The binder covers a largely helical face of a periplasmic protein from Gammaproteobacteria, along with a neighbouring loop. This surface mixes hydrophobic side chains with charged ones, and the binder is an antibody Fv with a heavy and a light chain.

The target sequence is: MNQSILFPELEQWQAPSSTITFPAMVNGFQVTCAIRQADLQVLAARVGAEEGHQAPLTLFQALRWQLEEYAEREIIDDAYDDQGWVWISACER

The starting design is: VH: QVQLVQSGAEVKKPGASVKVSCKASGYRFLLYFIHWVRQAPGQGLEWIGEFLTLFKYTNYNEKFKSKATMTVDTSTNTAYMELSSLRSEDTAVYYCASEIVLPSDPPNHYWGQGTLVTVSS VL: DIQMTQSPSSLSASVGDRVTITCSASSSVNYLYWYQQKPGKAPKLLIYDASNLQSGVPSRFSGSGSGTDYTFTISSLQPEDIATYYCQQLDTNSWTFGQGTKVEIK

The two are predicted to dock like this:
């Protein structure tokens, strides 16, 4: 399957849910990708990317390419939630 | 549903190398650490190191840095550990184990069945 | 490196006895696991985060402790509990195991 998947640098902090959302453009349609701040912090700590307290968006930007690579794989595998969102989380299917 | 299946037993002479495989099924390999642990006959468990595929991150127990090399082939979902310059003291069962990098409850923590490596003249 | 010291190294008890194994860390740890290993088998996770039972583990197994001192208990030893038991810390990007406690039936 040949899909066009692009990630505009339009990530947003969602304070009510403590979540970072970032868009993917999949064959011209927008898909919302997301990671919870707590998960981002754990991932950053495990790979040595965390230096002091960083704003959630700064931490996301430090790991952007790996997070986008993961989200791209989820999109290719059609792993959307009930709202059509793609999550970076521990949930397995 | 998650399974880690390791390659079969090996018999090697001192000075040789061996490459042990650990094939994962039923999960997404990118956000898991693959750990390697050894157990010499009648002895306890020793951690060798960890590999996180998405970041190509490795962390070795200092004791094993010059002995072990960990790699992953994402196309086959298989982790490898190569042991070099084998000595009789390297005779052990070698286990792979997975650990999800993100929090889960209960933990996603699976072990392979083990691979016996015997080093003898 | 955090060192994990188990006590005792081995024990022998009767069916129905209460068995207690301790694990001491050289510095404070936050995440401690207990494993059961039977001969020829991979370790099996019994207790995670010091006190939580893994799915499918009988309730006679329990764990407690915090900081540097942890305890694993079998409330009523059964014949199938003959095994070696290990504690493990996972607070860092490394794993450290205790040396193991061999449990036998008299």
């Amino acid at each position: 399957m040949n899909q066009s998947i692009l990630f505009p640098e339009l990530e947003q902090w969602q304070a009510p849910s403590s979540t970072i959302t970032f868009p993917a453009m999949v064959n011209g349609f927008q898909v919302t990708c997301a990671i919870r701040q707590a998960d981002l912090q754990v991932l950053a700590a495990r790979v040595g990317a965390e230096e002091g307290h960083q704003a959630p968006l700064t931490l996301f930007q430090a790991l952007r390419w790996q997070l986008e690579e993961y989200a791209e794989r989820e999109i290719i595998d059609d792993a959307y939630d009930d709202q059509g969102w793609v999550w970076i989380s521990a949930c397995e299917r | 549903q998650v399974q880690l299946v390791q390659s079969g037993a090996e018999v090697k002479k001192p000075g040789a190398s061996v490459k042990v495989s650990c094939k994962a099924s039923g999960y997404r390999f990118l956000l898991y650490f693959i750990h390697w642990v050894r157990q010499a006959p009648g002895q306890g468990l020793e951690w060798i190191g960890e590999f996180l595929t998405l970041f190509k991150y490795t962390n070795y127990n200092e004791k094993f840095k010059s002995k072990a090399t960990m790699t992953v082939d994402t196309s086959t979902n298989t982790a490898y550990m190569e042991l070099s310059s084998l000595r009789s003291e390297d005779t052990a069962v070698y286990y792979c184990a997975s650990e999800i990098v993100l929090p889960s409850d209960p933990p996603n923590h699976y072990w392979g069945q083990g691979t016996l490596v015997t080093v003898s003249s | 490196d955090i060192q994990m010291t188990q006590s005792p190294s081995s024990l022998s008890a009767s069916v129905g006895d209460r068995v207690t194994i301790t694990c001491s860390a050289s510095s404070s740890v936050n995440y401690l696991y207990w494993y059961q290993q039977k001969p020829g088998k991979a370790p099996k996770l019994l207790i995670y985060d010091a006190s939580n039972l893994q799915s499918g583990v009988p309730s006679r197994f329990s764990g407690s402790g915090s900081g540097t001192d942890y305890t694993f208990t079998i409330s009523s030893l059964q014949p199938e509990d003959i095994a070696t038991y290990y504690c493990q810390q996972l607070d860092t990007n490394s794993w450290t195991f205790g040396q193991g406690t061999k449990v036998e039936i008299k």

Residues are numbered sequentially along each chain, without an antibody numbering scheme. Binder residues are marked heavy or light, and all others belong to the target. Every structure and outcome here is computed rather than measured, so real binding may differ.

Do heavy F33W and V101W improve recognition of the target? No, predicted recognition worsens relative to the starting design. Heavy Phe33 rests against Arg46, and heavy Val101 against Leu43 and Arg46. With tryptophan at both positions, the variant cannot be placed reliably, perhaps because the larger rings crowd Arg46.

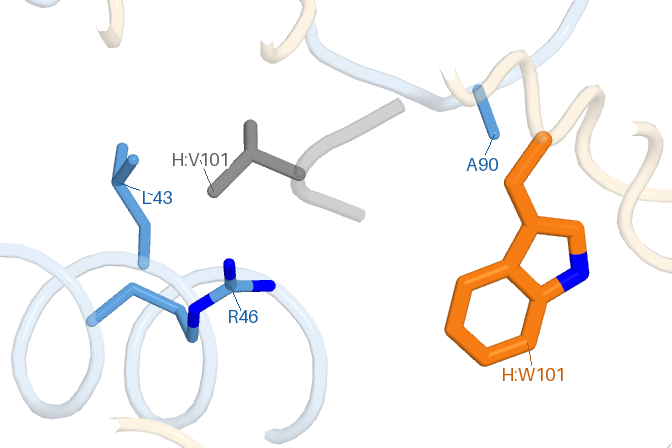
Heavy V101W, laid onto the earlier pose near Leu43, Arg46 and Ala90, with the old side chain gray, the new one orange and target residues blue. Only one of the repeated predictions is pictured each time, with dashes for its possible hydrogen bonds; only those that persist from model to model count as bonds in the text.

How do heavy Y32A and K56S affect the thermodynamic favourability of binding? It is predicted to go up, and both swaps carry forward. Neither position holds a steady contact before or after. However, heavy Leu31 gains packing against Leu43, Ser89 and Ala90, while heavy Val101 loses Leu43. The smaller side chains may let the loops settle differently.

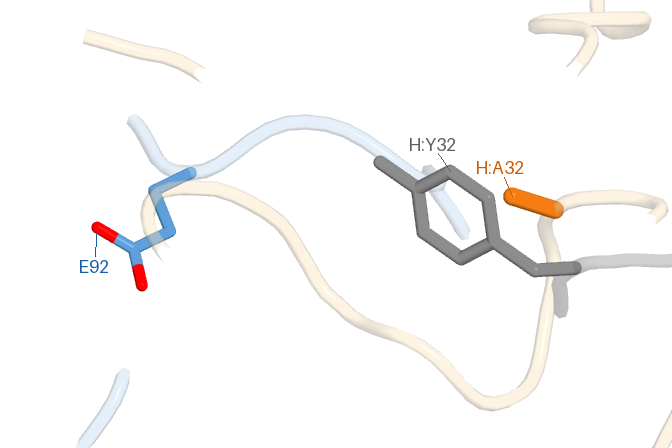
Heavy Y32A, shown with the target's Glu92.

Do heavy L31Q and V101H improve complementarity at the interface? No, predicted binding is far worse than for the best design so far. Heavy Leu31 nestles among Leu43, Tyr70, Ile88, Ser89 and Ala90, while heavy Val101 only grazes Val42 and Arg46. The variant has no dependable pose. Polar replacements probably suit this mostly hydrophobic patch poorly, though their effects cannot be separated.

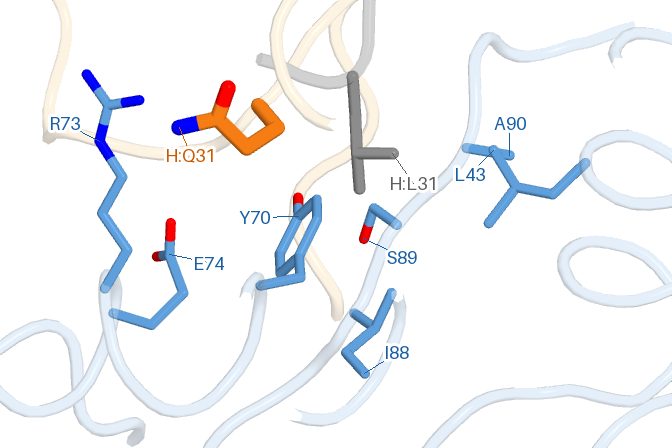
Heavy L31Q, with target residues including Leu43, Tyr70, Ile88 and Ala90.

How would heavy R28L and E50P change engagement with the target? They greatly weaken predicted engagement. Heavy Arg28 forms salt bridges with Glu74 and Asp77 and a backbone hydrogen bond with Ala90, while heavy Glu50 pairs with Arg46. Both charges disappear, proline constrains the backbone, and no convincing pose emerges. Either swap could be responsible.

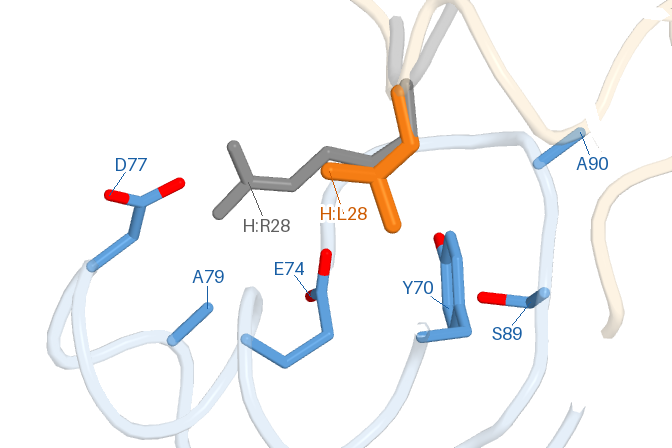
Heavy R28L, laid onto the earlier pose near Tyr70, Glu74, Asp77 and Ala90.

What's the verdict on heavy Y27Q and S104Y? Unfavourable, with much weaker predicted binding. Heavy Tyr27 only brushes the loop from Ala90 to Glu92, but heavy Ser104 lies against Arg36 and hydrogen bonds to Asp39 through both backbone and side chain. The variant's placement is uncertain. Tyrosine may be too long to reproduce serine's close polar fit.

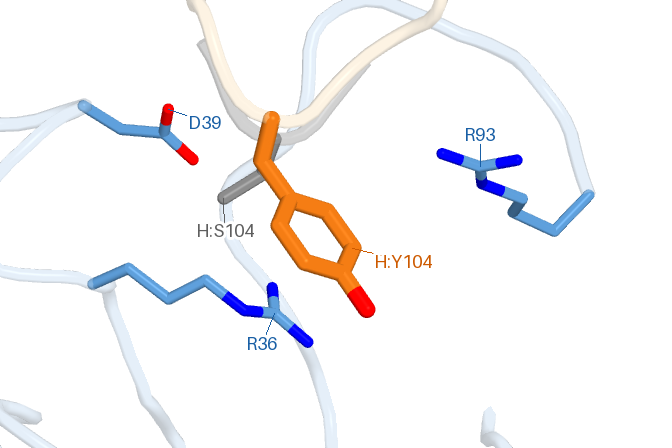
Heavy S104Y, shown with Arg36, Asp39 and Arg93.

Should we expect heavy I34M to leave binding intact, or change it? Expect a change for the better, and this variant becomes the best design so far. Neither side chain steadily touches the target. Light Leu90 gains packing on Arg46, while heavy Arg28 loses its Asp77 salt bridge and heavy Ile100 loses Cys91. The contacts do not explain the gain, although flexible methionine might adjust packing beneath the loops.

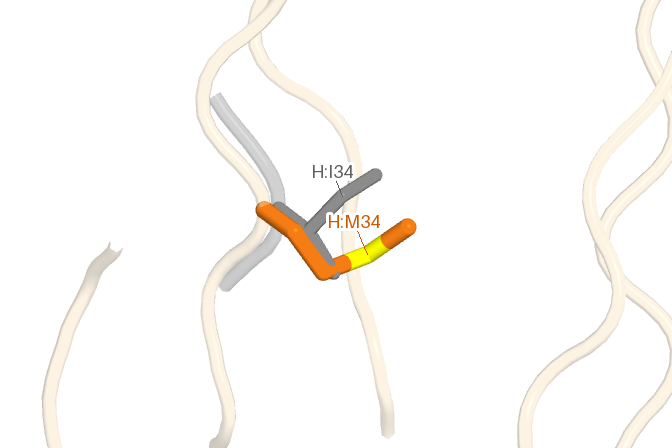
Heavy I34M, with no target residue close enough to draw.

Do heavy P103L and N108K improve recognition? No, predicted recognition worsens sharply. Heavy Pro103 fits against Ala38, Asp39 and Val42, whereas leucine only skims Arg36, Asp39 and Cys91. Heavy position 108 has no steady contact either way. Heavy Ser104 also loses its hydrogen bonds to Asp39, suggesting that the pair disturbs the third heavy loop.

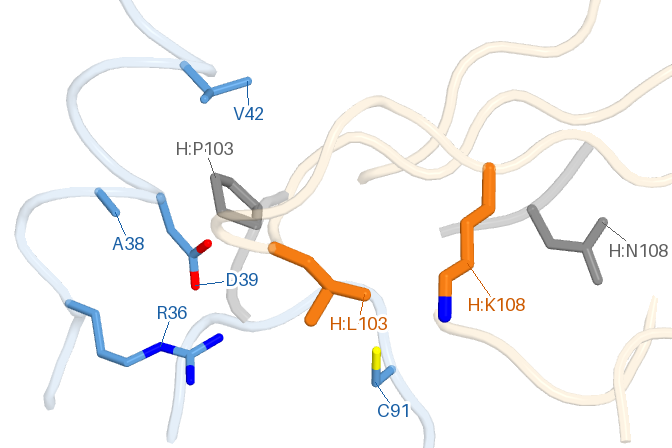
Heavy P103L and N108K, with target residues including Ala38, Asp39 and Val42.

How do heavy F55E and light T92Y affect the favourability of binding? It falls steeply in the prediction. Heavy Phe55 sits among Leu43, Val47, Leu63 and Gln66, while light Thr92 has just a glancing contact with Ala45. The variant finds no trustworthy pose. Putting a charge into that hydrophobic cluster is the likelier cause, though the tyrosine may contribute.

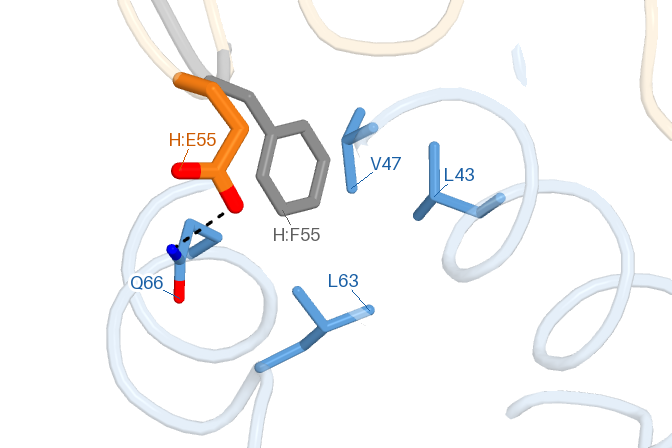
Heavy F55E, shown with Leu43, Val47, Leu63 and Gln66.

Do heavy I100P and H109F improve complementarity? No, modelled binding is much worse. Heavy Ile100 packs against Ala90 and proline does not, while heavy position 109 makes no lasting contact in either form. Heavy Val101 and Leu102 gain packing, but heavy Arg28 loses Tyr70 and Ala90, including the backbone hydrogen bond. Proline may reshape its loop and shift the neighbouring one.

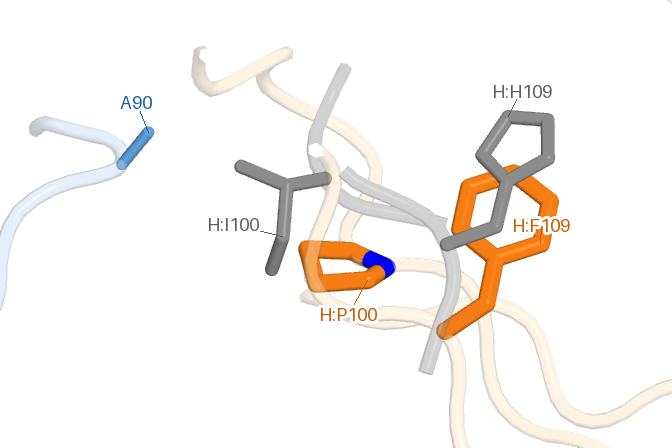
Heavy I100P and H109F, shown with Ala90.

How would heavy T53P and light Y31S change engagement? They strengthen predicted engagement, and both join the best design so far. Neither position steadily contacts the target before or after, and light Leu90 loses its packing on Arg46, so the contacts offer no explanation. Proline might steady the loop carrying heavy Leu54 and Phe55, but neither swap is tested alone.

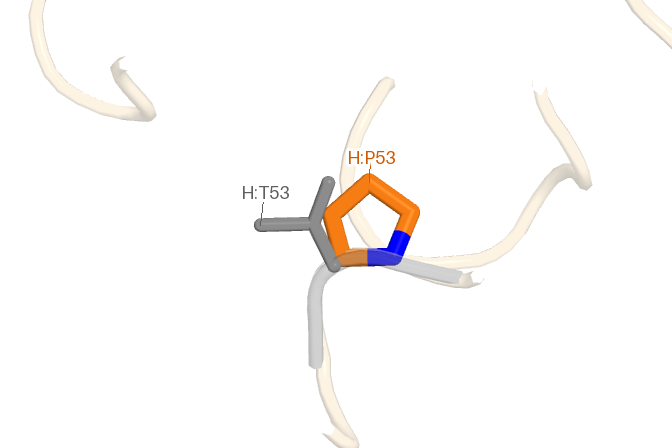
Heavy T53P, with no target residue near enough to show.

What's the verdict on heavy R28W and D105I? Strongly unfavourable for predicted binding. Heavy Arg28 now forms salt bridges with Glu74 and Glu92. Tryptophan lies along Ala90 to Arg93 and hydrogen bonds to the Cys91 backbone, but cannot pair charges. Heavy Asp105 hydrogen bonds to Ser89 and the Ala90 backbone, whereas isoleucine keeps no steady contact. The new packing apparently cannot replace these polar links.

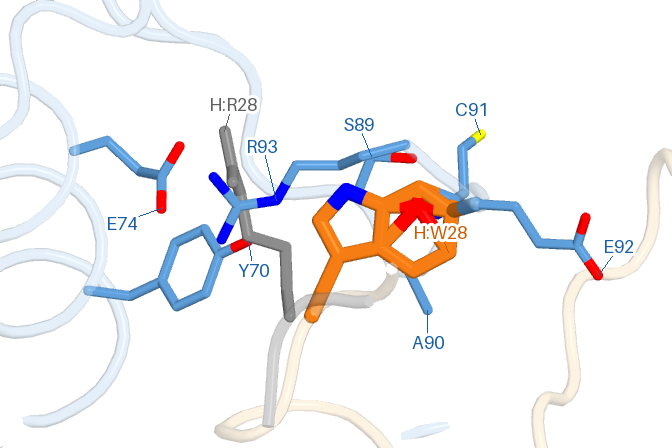
Heavy R28W, with target residues including Glu74, Ala90, Cys91 and Glu92.

Should we expect heavy G26Y to leave binding intact, or change it? Expect a change for the worse. Heavy Gly26 grazes Glu92, and tyrosine finds no steady partner. Heavy Arg28 trades its Glu92 salt bridge for a hydrogen bond to Tyr70, and heavy Leu31 loses Ile88, although heavy Leu102 gains Ala90. Glycine may permit a backbone shape that positions its neighbours well.

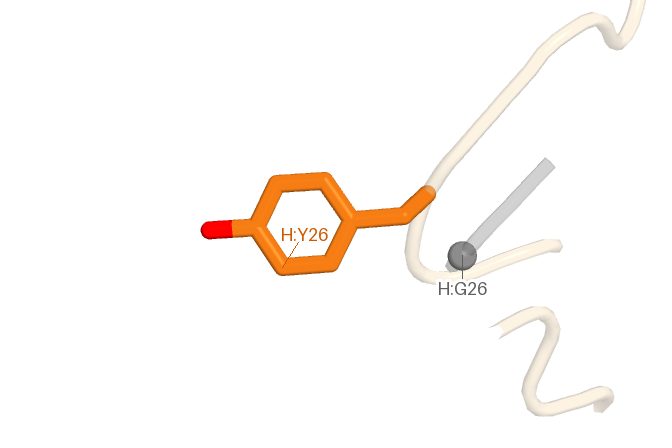
Heavy G26Y, with the old binder laid onto the new pose and no target residue close enough to draw.

Do heavy F33G and P106S improve recognition? No, predicted recognition is far poorer. Glycine removes the heavy Phe33 ring that lies against Arg46, and serine replaces heavy Pro106, which only brushes Cys91. No reliable pose results. Lost packing and looser loops are both plausible causes.

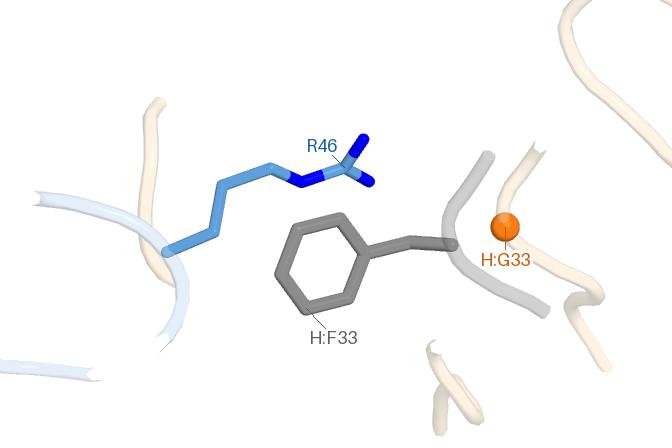
Heavy F33G, shown with Arg46.

How does heavy E50T affect the favourability of binding? It is predicted to stay about the same, and the swap is not kept. Threonine gives up the Arg46 salt bridge, and heavy Tyr57 loses its packing on Val47. Meanwhile, light Leu90 packs against Arg46, light Asn93 hydrogen bonds to that residue's backbone, and heavy Asp105 packs against Ser89. These gains may compensate, so this salt bridge appears dispensable.

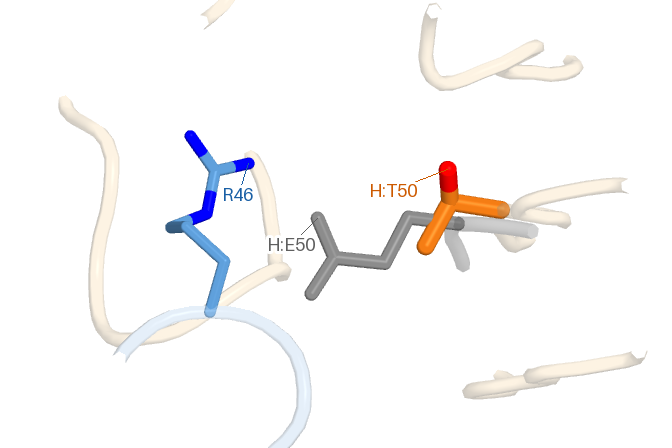
Heavy E50T, shown with Arg46.

Does heavy Y57E improve complementarity? No, predicted binding worsens greatly. Heavy Tyr57 packs against Val47 and hydrogen bonds to the Arg46 backbone. Glutamate still touches Val47 but loses the hydrogen bond and forms no salt bridge with Arg46. The site seems to favour tyrosine's ring and hydroxyl over a negative charge.

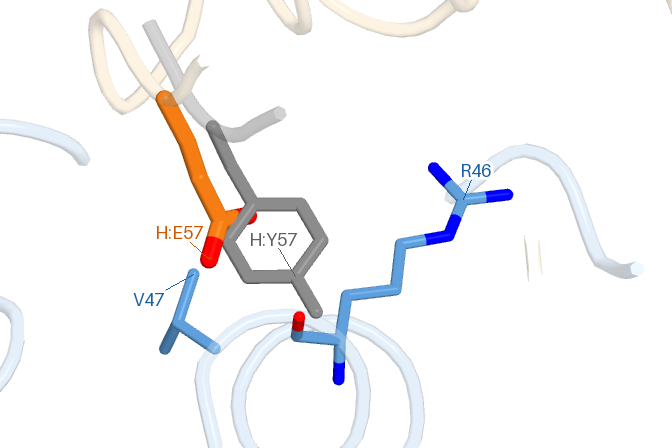
Heavy Y57E, shown with Arg46 and Val47.

How would heavy G26T and F55L change engagement? They weaken it greatly in the model. At heavy position 55, leucine keeps Val47 and Gln66 but misses Leu43 and Leu63, suggesting that hydrophobicity without the ring's reach is insufficient. Heavy Thr26 loses glycine's light touch on Glu92. Heavy Tyr27 gains Glu74 and Asp77, but heavy Arg28 loses its Glu74 packing and Ala90 hydrogen bond, and heavy Leu31 loses Leu43. Both swaps may contribute.

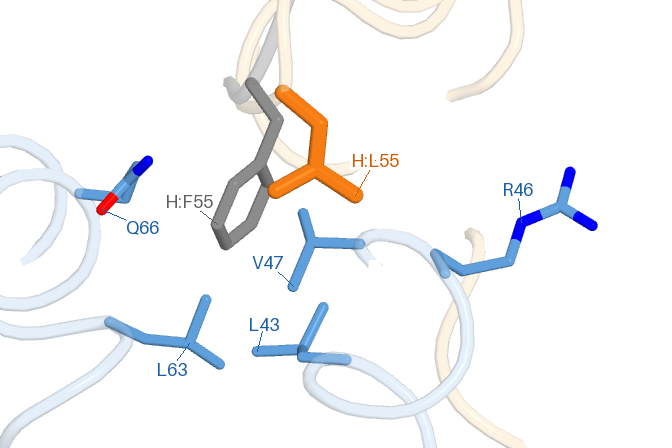
Heavy F55L, shown with Leu43, Arg46, Val47, Leu63 and Gln66.

What's the verdict on heavy I100V and P103L? Unfavourable, with weaker predicted binding. The shorter heavy Val100 scarcely reaches Ala90, where isoleucine packs. Heavy Leu103 this time keeps Ala38 and Val42, and exchanges proline's packing on Asp39 for a backbone hydrogen bond. Leucine can therefore fit, and the cost may come from reduced Ala90 packing or lost loop rigidity.

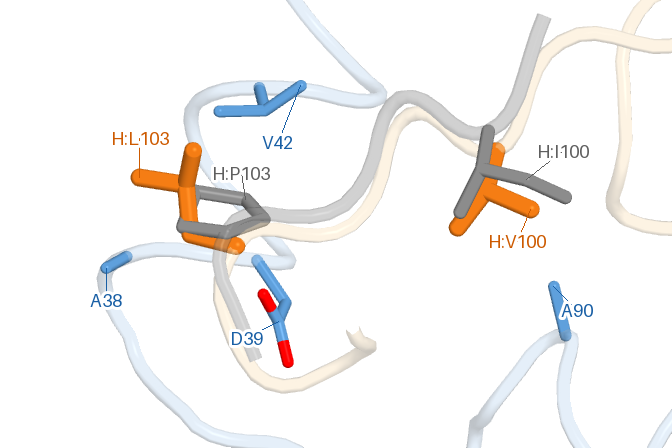
Heavy P103L and I100V, shown with Ala38, Asp39, Val42 and Ala90.

Should we expect heavy F33Y to leave binding intact, or change it? Expect a large change for the worse. Heavy Phe33 packs against Arg46, and adding just a hydroxyl leaves the variant without a credible pose. Together with the tryptophan and glycine variants, this suggests a snug site suited to a nonpolar ring of phenylalanine's size.

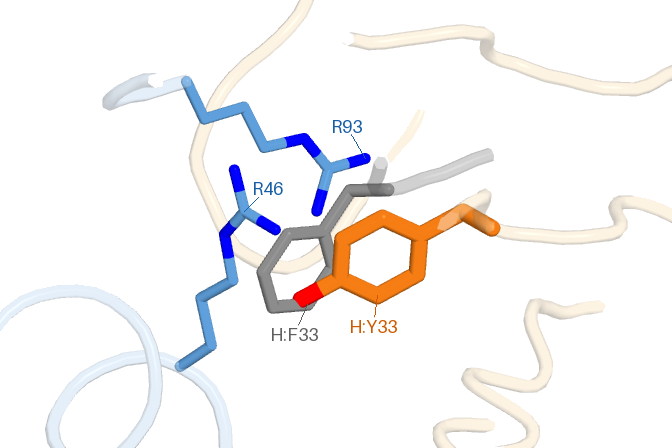
Heavy F33Y, shown with Arg46 and Arg93.

The best design overall carries heavy Y32A, I34M, T53P and K56S, plus light Y31S. It is predicted to bind far better than the starting design, with a confidently modelled interface.

Its sequence is: VH: QVQLVQSGAEVKKPGASVKVSCKASGYRFLLAFMHWVRQAPGQGLEWIGEFLPLFSYTNYNEKFKSKATMTVDTSTNTAYMELSSLRSEDTAVYYCASEIVLPSDPPNHYWGQGTLVTVSS VL: DIQMTQSPSSLSASVGDRVTITCSASSSVNSLYWYQQKPGKAPKLLIYDASNLQSGVPSRFSGSGSGTDYTFTISSLQPEDIATYYCQQLDTNSWTFGQGTKVEIK

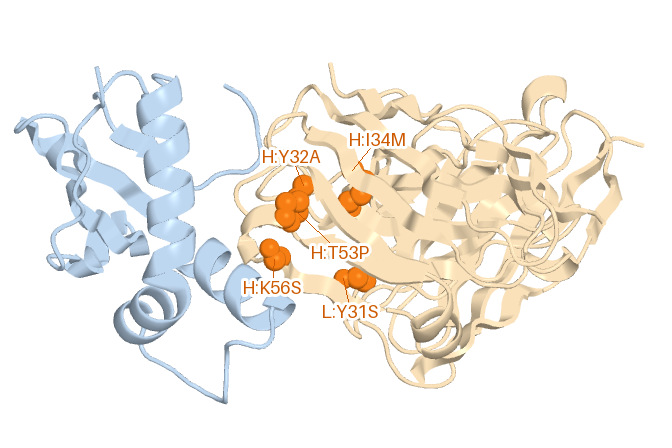
The whole final complex, with the target pale blue, the binder pale orange and side chains that differ from the start as orange spheres.

For this target, the predictions favour a hydrophobic centre, with heavy Leu31 against Leu43, Tyr70 and Ile88, heavy Phe55 among Leu43, Val47 and Leu63, and heavy Ile100 against Ala90. At Arg46 and Val47, single swaps give the clearest support to heavy Phe33 and Tyr57, while heavy Glu50 is replaceable by threonine. Around the edge, paired swaps suggest keeping positively charged heavy Arg28 near Glu74 and Glu92, compact heavy Pro103 and Ser104 at Asp39, and hydrogen-bonding heavy Asp105 at Ser89 and Ala90.

The predictions disfavour polar or charged groups in the hydrophobic centre, bulky replacements for close-fitting residues, and the loss of heavy Gly26. All the retained swaps lie at positions without steady target contact, so the favoured approach is to preserve the contacting side chains and adjust the residues that support them.